Researcher: The target is a thioesterase domain-containing protein from Pseudonocardiaceae.

Target sequence: MTVARYFDEVVDQLTLAGIDVTTMDIDISFAQPMRGQLLTDPGTVLRWREDLGWSTGRRSTGPSAHPTQVAGLLASG

Starting nanobody, numbered sequentially along the chain: DVQLQESGGGLVQAGGSLRLSCAASGSIDDFIFIGWWRQAPGKEREFVARIIDGRIRDLADSVKGRFTISIDSAENTLALQMNRLKPEDTAVYYCFALYYGGYWGQGTQVTVSS

Predicted starting complex, target first:
């Protein structure tokens, strides 16, 4: 399985939760942690770092972020 | 759910060598990547090395030429060979794998004395 495949699974779960993803950016820079982000409609940014998991800045999943858990970061509250 | 268990840490003199191992509960061949991070006292964890898709070896600049990372598929283990160790390599070393999310081991202490 690849990092791109992992991101695809996250996007699939966001779509099932009614969240549209407009942009996917995966930064594979060697010798340092991998990073990425998803831009959603209406504009929330989900940031990923391989060691930290997914974050919106205020909320995070932690590193054990199964794709099914990411939509919860965007829940109202 | 992936479980990772490190072994092989210890005390070694500067210039010496150690070999760390990480046993995984799931097949390492299925992971997006598996590797090593370390954390020295009072510092943030830092990336050390990883193997991507079972074949691409990627090492931090501070350890290139001194550390070698490998997978033993038959034993389902990840290894880190650490040569020409320096006191600044002293840290807890963690095995880390990305699969459906990230998974950490418990860590193994490496202490390099001058």
């Amino acid at each position: 399985m690849t990092v791109a495949r992992y991101f695809d699974e996250v996007v699939d779960q966001l779509t099932l939760a009614g969240i549209d993803v407009t942009t996917m950016d995966i930064d594979i820079s060697f010798a340092q942690p991998m990073r990425g982000q998803l831009l959603t409609d209406p504009g929330t940014v989900l940031r990923w770092r391989e060691d930290l998991g997914w974050s919106t800045g205020r909320r995070s999943t932690g590193p054990s972020a199964h794709p099914t858990q990411v939509a919860g970061l965007l829940a109202s509250g | 759910d992936v479980q990772l268990q490190e072994s092989g840490g210890g005390l070694v003199q500067a210039g010496g060598s150690l070999r760390l191992s990480c046993a995984a509960s799931g097949s390492i061949d299925d992971f997006i990547f598996i590797g090593w991070w370390r954390q020295a006292p009072g510092k943030e964890r830092e990336f050390v090395a990883r193997i991507i898709d079972g074949r691409i070896r990627d090492l931090a600049d501070s350890v290139k030429g001194r550390f070698t990372i490998s997978i033993d598929s038959a034993e389902n283990t990840l290894a880190l060979q650490m040569n020409r160790l320096k006191p600044e390599d002293t840290a807890v070393y963690y095995c880390f794998a990305l699969y459906y999310g990230g998974y950490w081991g418990q860590g193994t202490q490496v202490t390099v004395s001058s």

Modeller: All structures and binding effects here are computed predictions, not experimental measurements.

Researcher: What does tryptophan in place of Tyr100 do in the binder's CDR3?

Modeller: It is predicted to be beneficial, and this design becomes the incumbent. Tyrosine rests against target Met1 and Pro67; tryptophan keeps both and adds the helix residues Tyr6 and Glu9. Its larger ring probably covers this patch more fully.

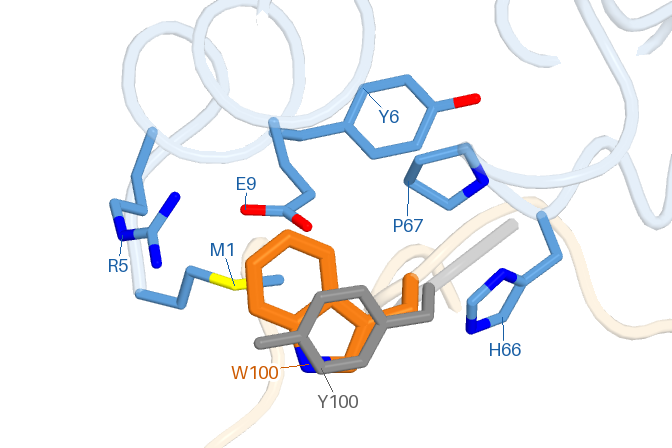
Tryptophan (orange) in place of Tyr100 (gray), with target residues in blue, including Met1, Tyr6, Glu9 and Pro67. Here and below, any dashes link polar atoms that lie close in one sampled model; the text follows the consensus of the predictions, so the two can differ.

Researcher: And tyrosine in place of both Asp30 and Ile32, in CDR1?

Modeller: Predicted affinity is much lower. Tyr30 finds no stable partner. Tyr32 keeps target Thr2 and Tyr6 but trades Met1 and Val3 for Arg5, and binder Trp100 also loses Met1. The ring may be too bulky for isoleucine's niche.

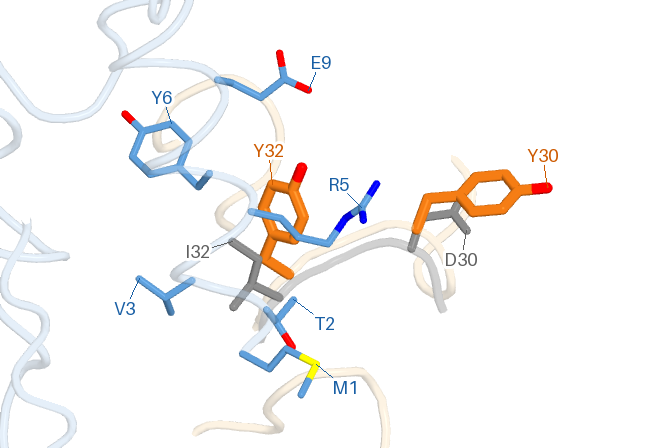
Tyrosine in place of Asp30 and Ile32, with target Met1, Thr2, Val3, Arg5 and Tyr6.

Researcher: What about tryptophan in place of Phe33 and Arg50, methionine in place of Ile52, and asparagine in place of Tyr103?

Modeller: The set is predicted to be strongly deleterious. No reliable binding geometry emerges. Removing binder Arg50 sacrifices a salt bridge to target Glu50, one plausible cause.

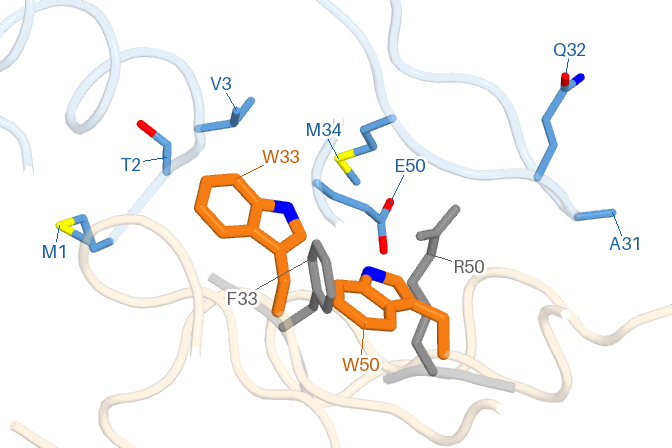
Tryptophan in place of Arg50 and Phe33, overlaid on the earlier pose by target Gln32, Met34 and Glu50.

Researcher: Threonine in place of Ile32, with serine in place of Gly102?

Modeller: Predicted affinity is far lower, and the binder's placement is uncertain. Threonine brings a hydroxyl where isoleucine meets target Met1, Val3 and Tyr6, while serine might disturb glycine's backbone hydrogen bonds to target Pro63 and Ser64.

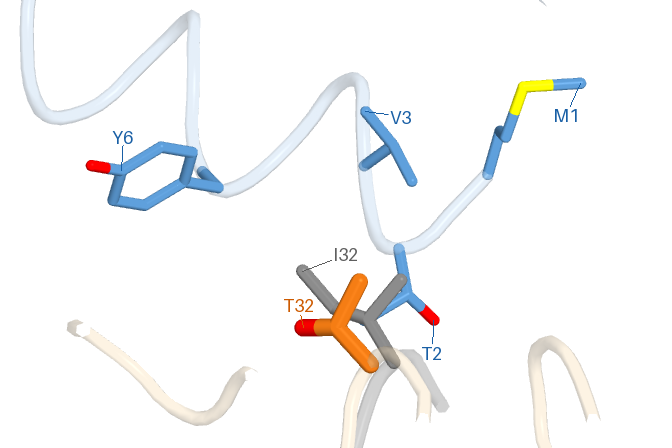
Threonine in place of Ile32, with target Met1, Thr2, Val3 and Tyr6.

Researcher: How about glycine in place of Leu59, proline in place of Leu98, phenylalanine in place of Tyr99 and glutamate in place of Trp100?

Modeller: Together they are predicted to be highly deleterious, leaving no dependable pose. Glutamate swaps a broad ring for a negative charge near target Glu9, and proline may distort CDR3 where leucine meets target Trp48.

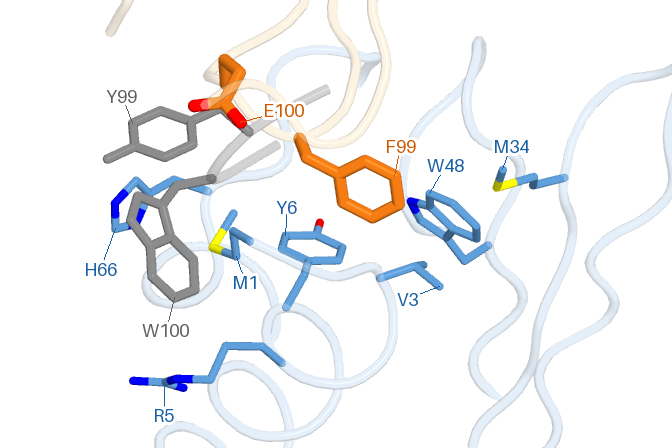
Glutamate in place of Trp100 and phenylalanine in place of Tyr99, overlaid on the earlier pose by target Met1, Tyr6 and Trp48.

Researcher: Histidine in place of Ile32, phenylalanine in place of Leu98, aspartate in place of Tyr99 and arginine in place of Gly101?

Modeller: This design has much lower predicted affinity. The complex is poorly defined, but two residues touching target Met1 become more polar, and arginine may crowd the target loop around Ser64.

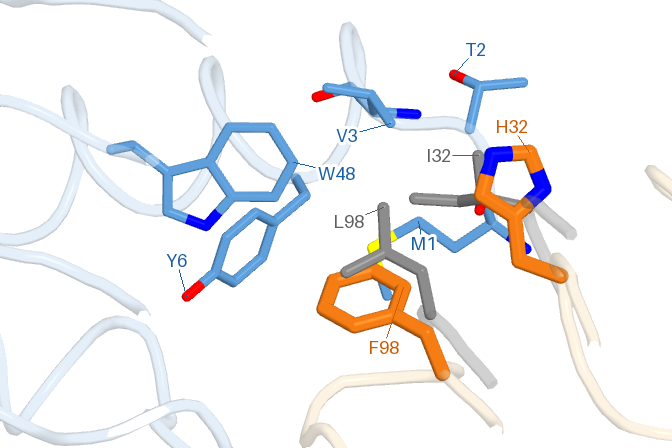
Histidine in place of Ile32 and phenylalanine in place of Leu98, with target Met1, Val3, Tyr6 and Trp48.

Researcher: What comes of lysine in place of Arg50, arginine in place of Leu59, histidine in place of Phe96 and tryptophan in place of Tyr99?

Modeller: Predicted affinity is lower. Lysine preserves the salt bridge to target Glu50 but loses arginine's hydrogen bonds to the target backbone at Ser29 and Gln32. Binder His96 trades packing for a bond to Glu50's backbone, and position 99 loses target Met1. Any of these could contribute.

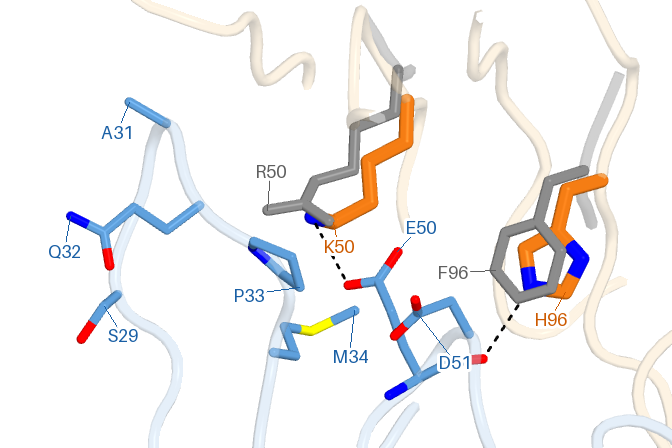
Lysine in place of Arg50 and histidine in place of Phe96, with target Ser29, Gln32, Glu50 and Asp51.

Researcher: Leucine in place of Phe31, methionine in place of Ile32, glycine in place of Arg50 and asparagine in place of Phe96?

Modeller: The combination is predicted to be severely deleterious, and no pose is trustworthy. It removes both arginine's charge and Phe96's ring from around target Glu50, which may undo that anchor.

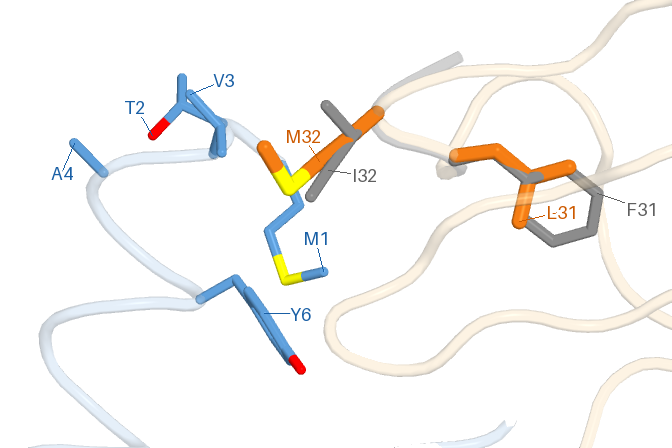
Methionine in place of Ile32 and leucine in place of Phe31, overlaid on the earlier pose by target Met1, Val3 and Tyr6.

Researcher: What does histidine in place of Phe96 do alone?

Modeller: It is predicted to be deleterious. Histidine again bonds to the backbone of target Glu50, but phenylalanine's packing goes, as do binder contacts from Ile52 to target Phe30, Leu98 to Trp48, and Trp104 to Pro63. The new bond apparently cannot repay those losses.

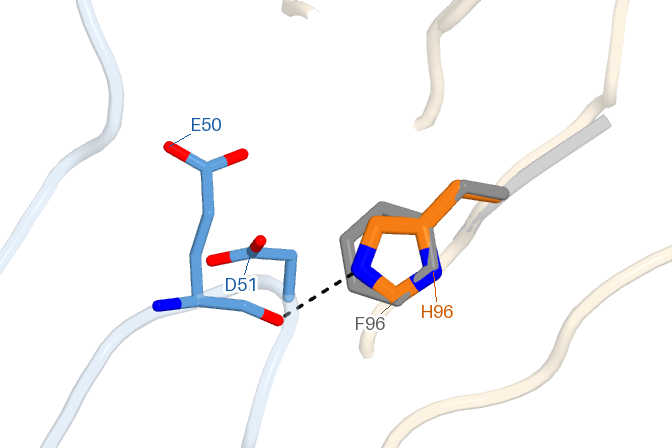
Histidine in place of Phe96, with target Glu50 and Asp51.

Researcher: Serine in place of Asp29, valine in place of Ile32, leucine in place of Phe33 and glutamate in place of Leu59?

Modeller: Predicted affinity is higher, so all four enter the incumbent. Val32 retains isoleucine's partners, and Leu33 keeps target Glu50 while releasing Met34. Binder Ser29 and Glu59 only graze the target. Binder Asp30 gains a backbone hydrogen bond with target Met1, and framework Phe47 gains target Gln32 and Pro33, though some contacts elsewhere go. Smaller CDR1 side chains may allow a closer fit, but no single mutation can take the credit.

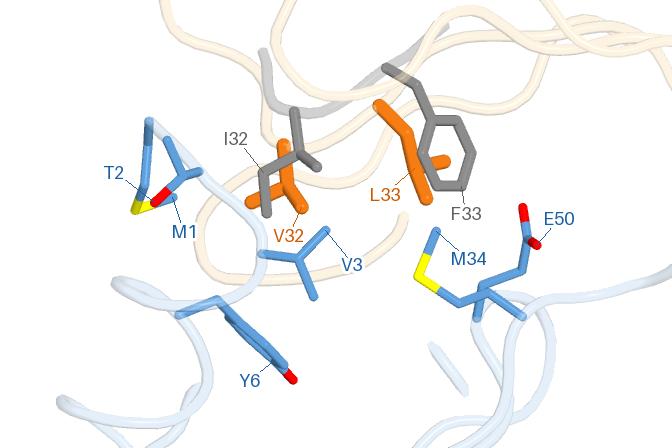
Valine in place of Ile32 and leucine in place of Phe33, with target Met1, Val3, Met34 and Glu50.

Researcher: And glutamate in place of Asp53, with serine in place of Gly101?

Modeller: The pair is predicted to be beneficial and is carried forward. In CDR2, Glu53 touches target Thr2 and bonds to Val3's backbone, just as aspartate does. Ser101 presses against target Ser64 and bonds to its backbone, where glycine only skims the loop. Framework Trp37 also gains a hydrogen bond to target Asp51. The added bonds may explain the gain, though neither mutation is tested alone.

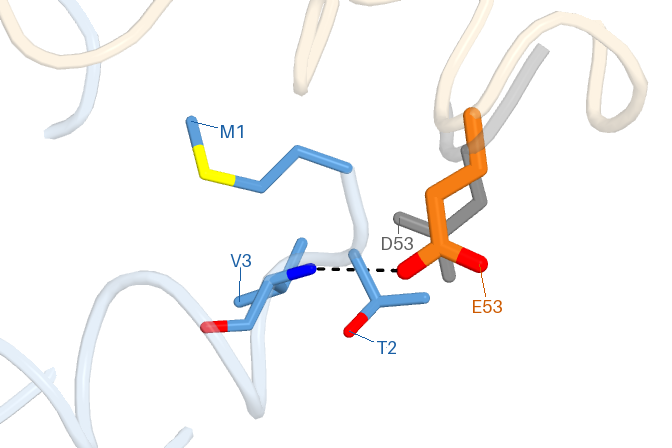
Glutamate in place of Asp53, with target Met1, Thr2 and Val3.

Researcher: Glutamine in place of Leu33, with tyrosine in place of Arg50?

Modeller: Predicted affinity is far lower than the incumbent's, with no convincing pose. Both original residues lie against target Glu50, and neither replacement can balance its charge.

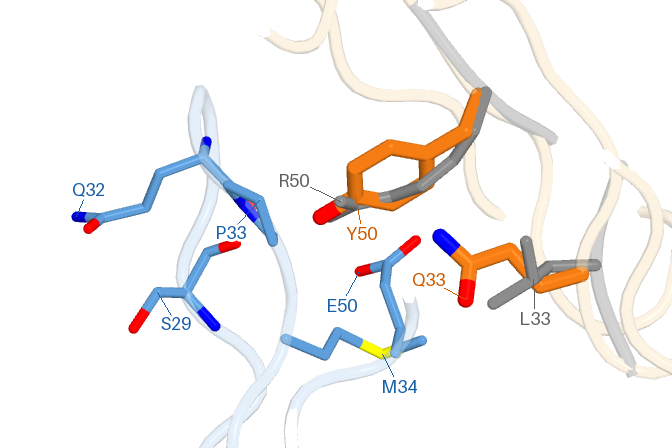
Tyrosine in place of Arg50 and glutamine in place of Leu33, overlaid on the earlier pose by target Ser29, Gln32 and Glu50.

Researcher: What about arginine in place of Ser29 and Gly102, aspartate in place of Glu53, and tyrosine in place of Glu59?

Modeller: That design is predicted to be strongly deleterious. Arg102 bonds to the target backbone at Asp51, Leu52, Gly62 and Pro63, but glycine's backbone bonds disappear, along with binder Trp37's bond to Asp51. The new contacts may come at the cost of CDR3's close fit, although the other mutations could matter too.

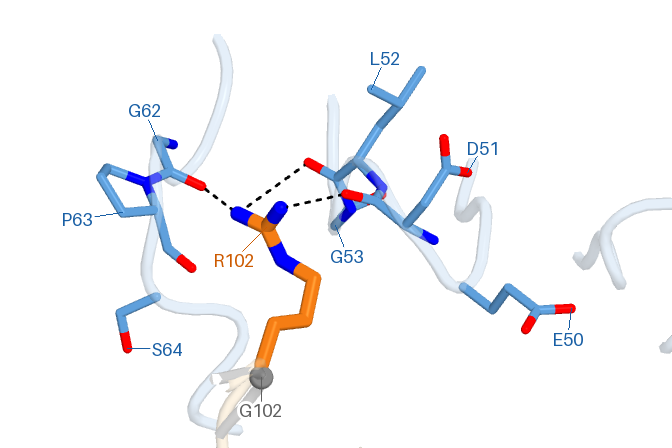
Arginine in place of Gly102, with target Asp51, Leu52, Gly62 and Pro63.

Researcher: Leucine in place of Arg50, by itself?

Modeller: Predicted affinity is much lower, and the binder cannot be placed reliably. Leucine can supply neither the salt bridge to target Glu50 nor the bonds to target Ser29 and Gln32. This isolated mutation suggests that arginine's polar network anchors the interface.

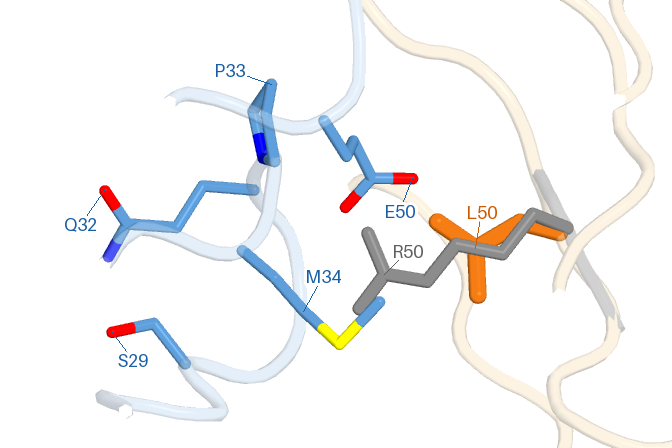
Leucine in place of Arg50, overlaid on the earlier pose by target Ser29, Gln32 and Glu50.

Researcher: Leucine in place of Phe31, isoleucine in place of Val32, aspartate in place of Glu53 and tyrosine in place of Trp100?

Modeller: These are predicted to be highly deleterious together. Tyr100 keeps tryptophan's partners and adds a bond to target Glu9, and Ile32 gains target Tyr6, so those contacts do not explain it. However, the shorter Asp53 loses its bond to target Val3, and binder Trp37 and Ser101 lose theirs to Asp51 and Ser64, suggesting a wider shift.

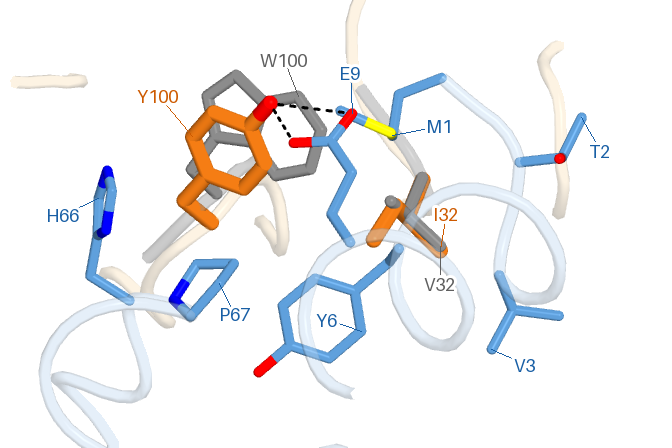
Tyrosine in place of Trp100 and isoleucine in place of Val32, with target Met1, Tyr6, Glu9 and Pro67.

Researcher: Tryptophan in place of Ile56, with tyrosine in place of Leu98?

Modeller: The result is far lower predicted affinity and an unresolved pose. Ile56 only brushes target Phe30, and Leu98 target Tyr6 and Trp48, but light contact may not mean there is room for a ring.

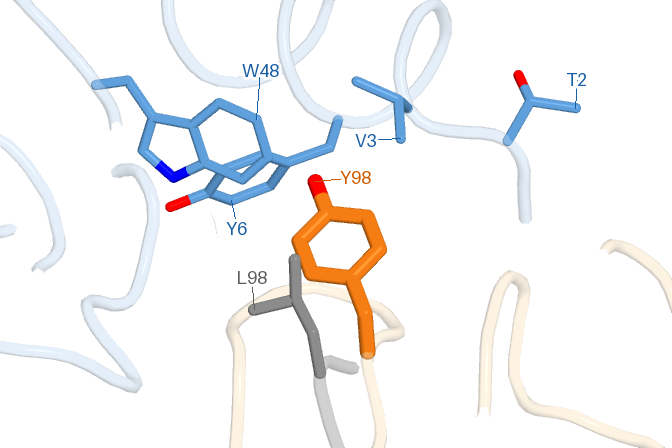
Tyrosine in place of Leu98, with target Val3, Tyr6 and Trp48.

Researcher: Histidine in place of Val32, with leucine in place of Ser101?

Modeller: This pair is predicted to be severely deleterious. The geometry is uncertain, but histidine may fit poorly against the target's first three residues, and leucine lacks a hydroxyl to bond with target Ser64.

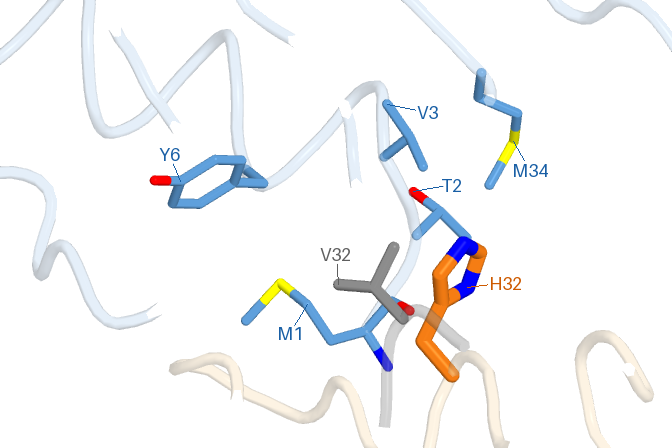
Histidine in place of Val32, with target Met1, Thr2 and Val3.

Researcher: How does arginine in place of Asp58 fare in CDR2?

Modeller: Its predicted affinity is much lower. Arginine still lies against target Phe30 but loses aspartate's hydrogen bond to the Ala31 backbone. A short hydrogen-bond acceptor probably suits this loop better than a long, positive donor.

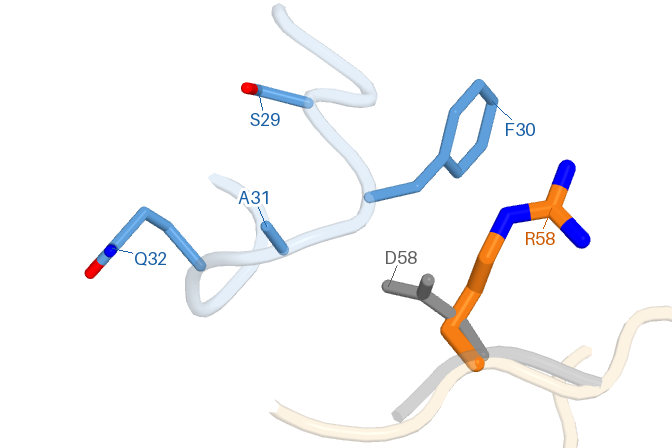
Arginine in place of Asp58, with target Phe30 and Ala31.

Researcher: And threonine in place of Gly102?

Modeller: It is predicted to be strongly deleterious. Threonine bonds to the target backbone at Glu50 and Pro63, but glycine's own backbone bonds to Pro63 and Ser64 vanish. As with arginine here, binder Trp37 loses its bond to target Asp51 and Phe96 loses Pro63. A side chain seems to disrupt the close approach of the backbones.

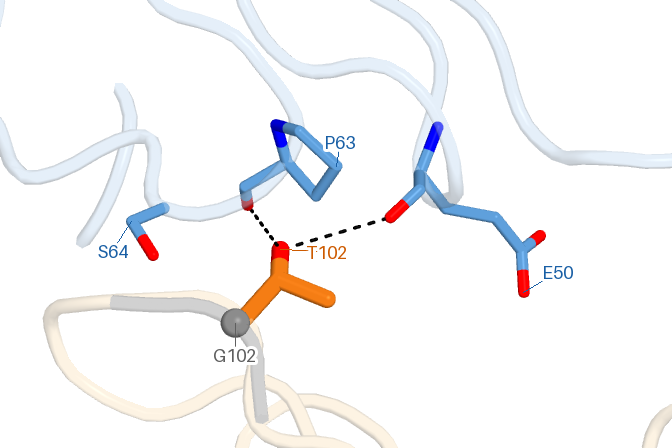
Threonine in place of Gly102, with target Glu50, Pro63 and Ser64.

Researcher: Which design is best overall?

Modeller: The incumbent carrying Ser29, Val32, Leu33, Glu53, Glu59, Trp100 and Ser101. Its predicted affinity is far higher than the starting nanobody's, and its interface is modelled with confidence.

Final sequence: DVQLQESGGGLVQAGGSLRLSCAASGSISDFVLIGWWRQAPGKEREFVARIIEGRIRDEADSVKGRFTISIDSAENTLALQMNRLKPEDTAVYYCFALYWSGYWGQGTQVTVSS

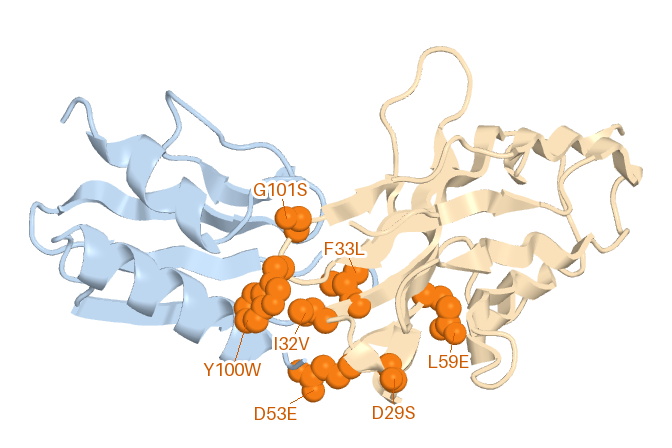
The final complex, with the target pale blue, the binder pale orange and side chains that differ from the start as orange spheres.

Researcher: What does this target want from a binder?

Modeller: Single mutations give the clearest guidance. The predictions favor binder Arg50 to pair with target Glu50 and bond to the Ser29 and Gln32 backbone, and binder Asp58 to bond to target Ala31. In CDR3, they favor a nonpolar ring at 96, tryptophan at 100 spanning target Met1, Tyr6, Glu9 and Pro67, and glycine at 102 against target Pro63 and Ser64. Framework Trp37 and Phe47 support the interface at target Asp51 and Ala31 to Pro33.

With less certainty, because the mutations come in groups, the predictions favor compact aliphatic residues at binder positions 32 and 33, glutamate at 53 reaching target Val3, and serine at 101 bonding to target Ser64. They disfavor replacing Arg50, reversing the charge at 58, making 96 polar or adding a side chain at 102, and probably bulky or polar residues at 32.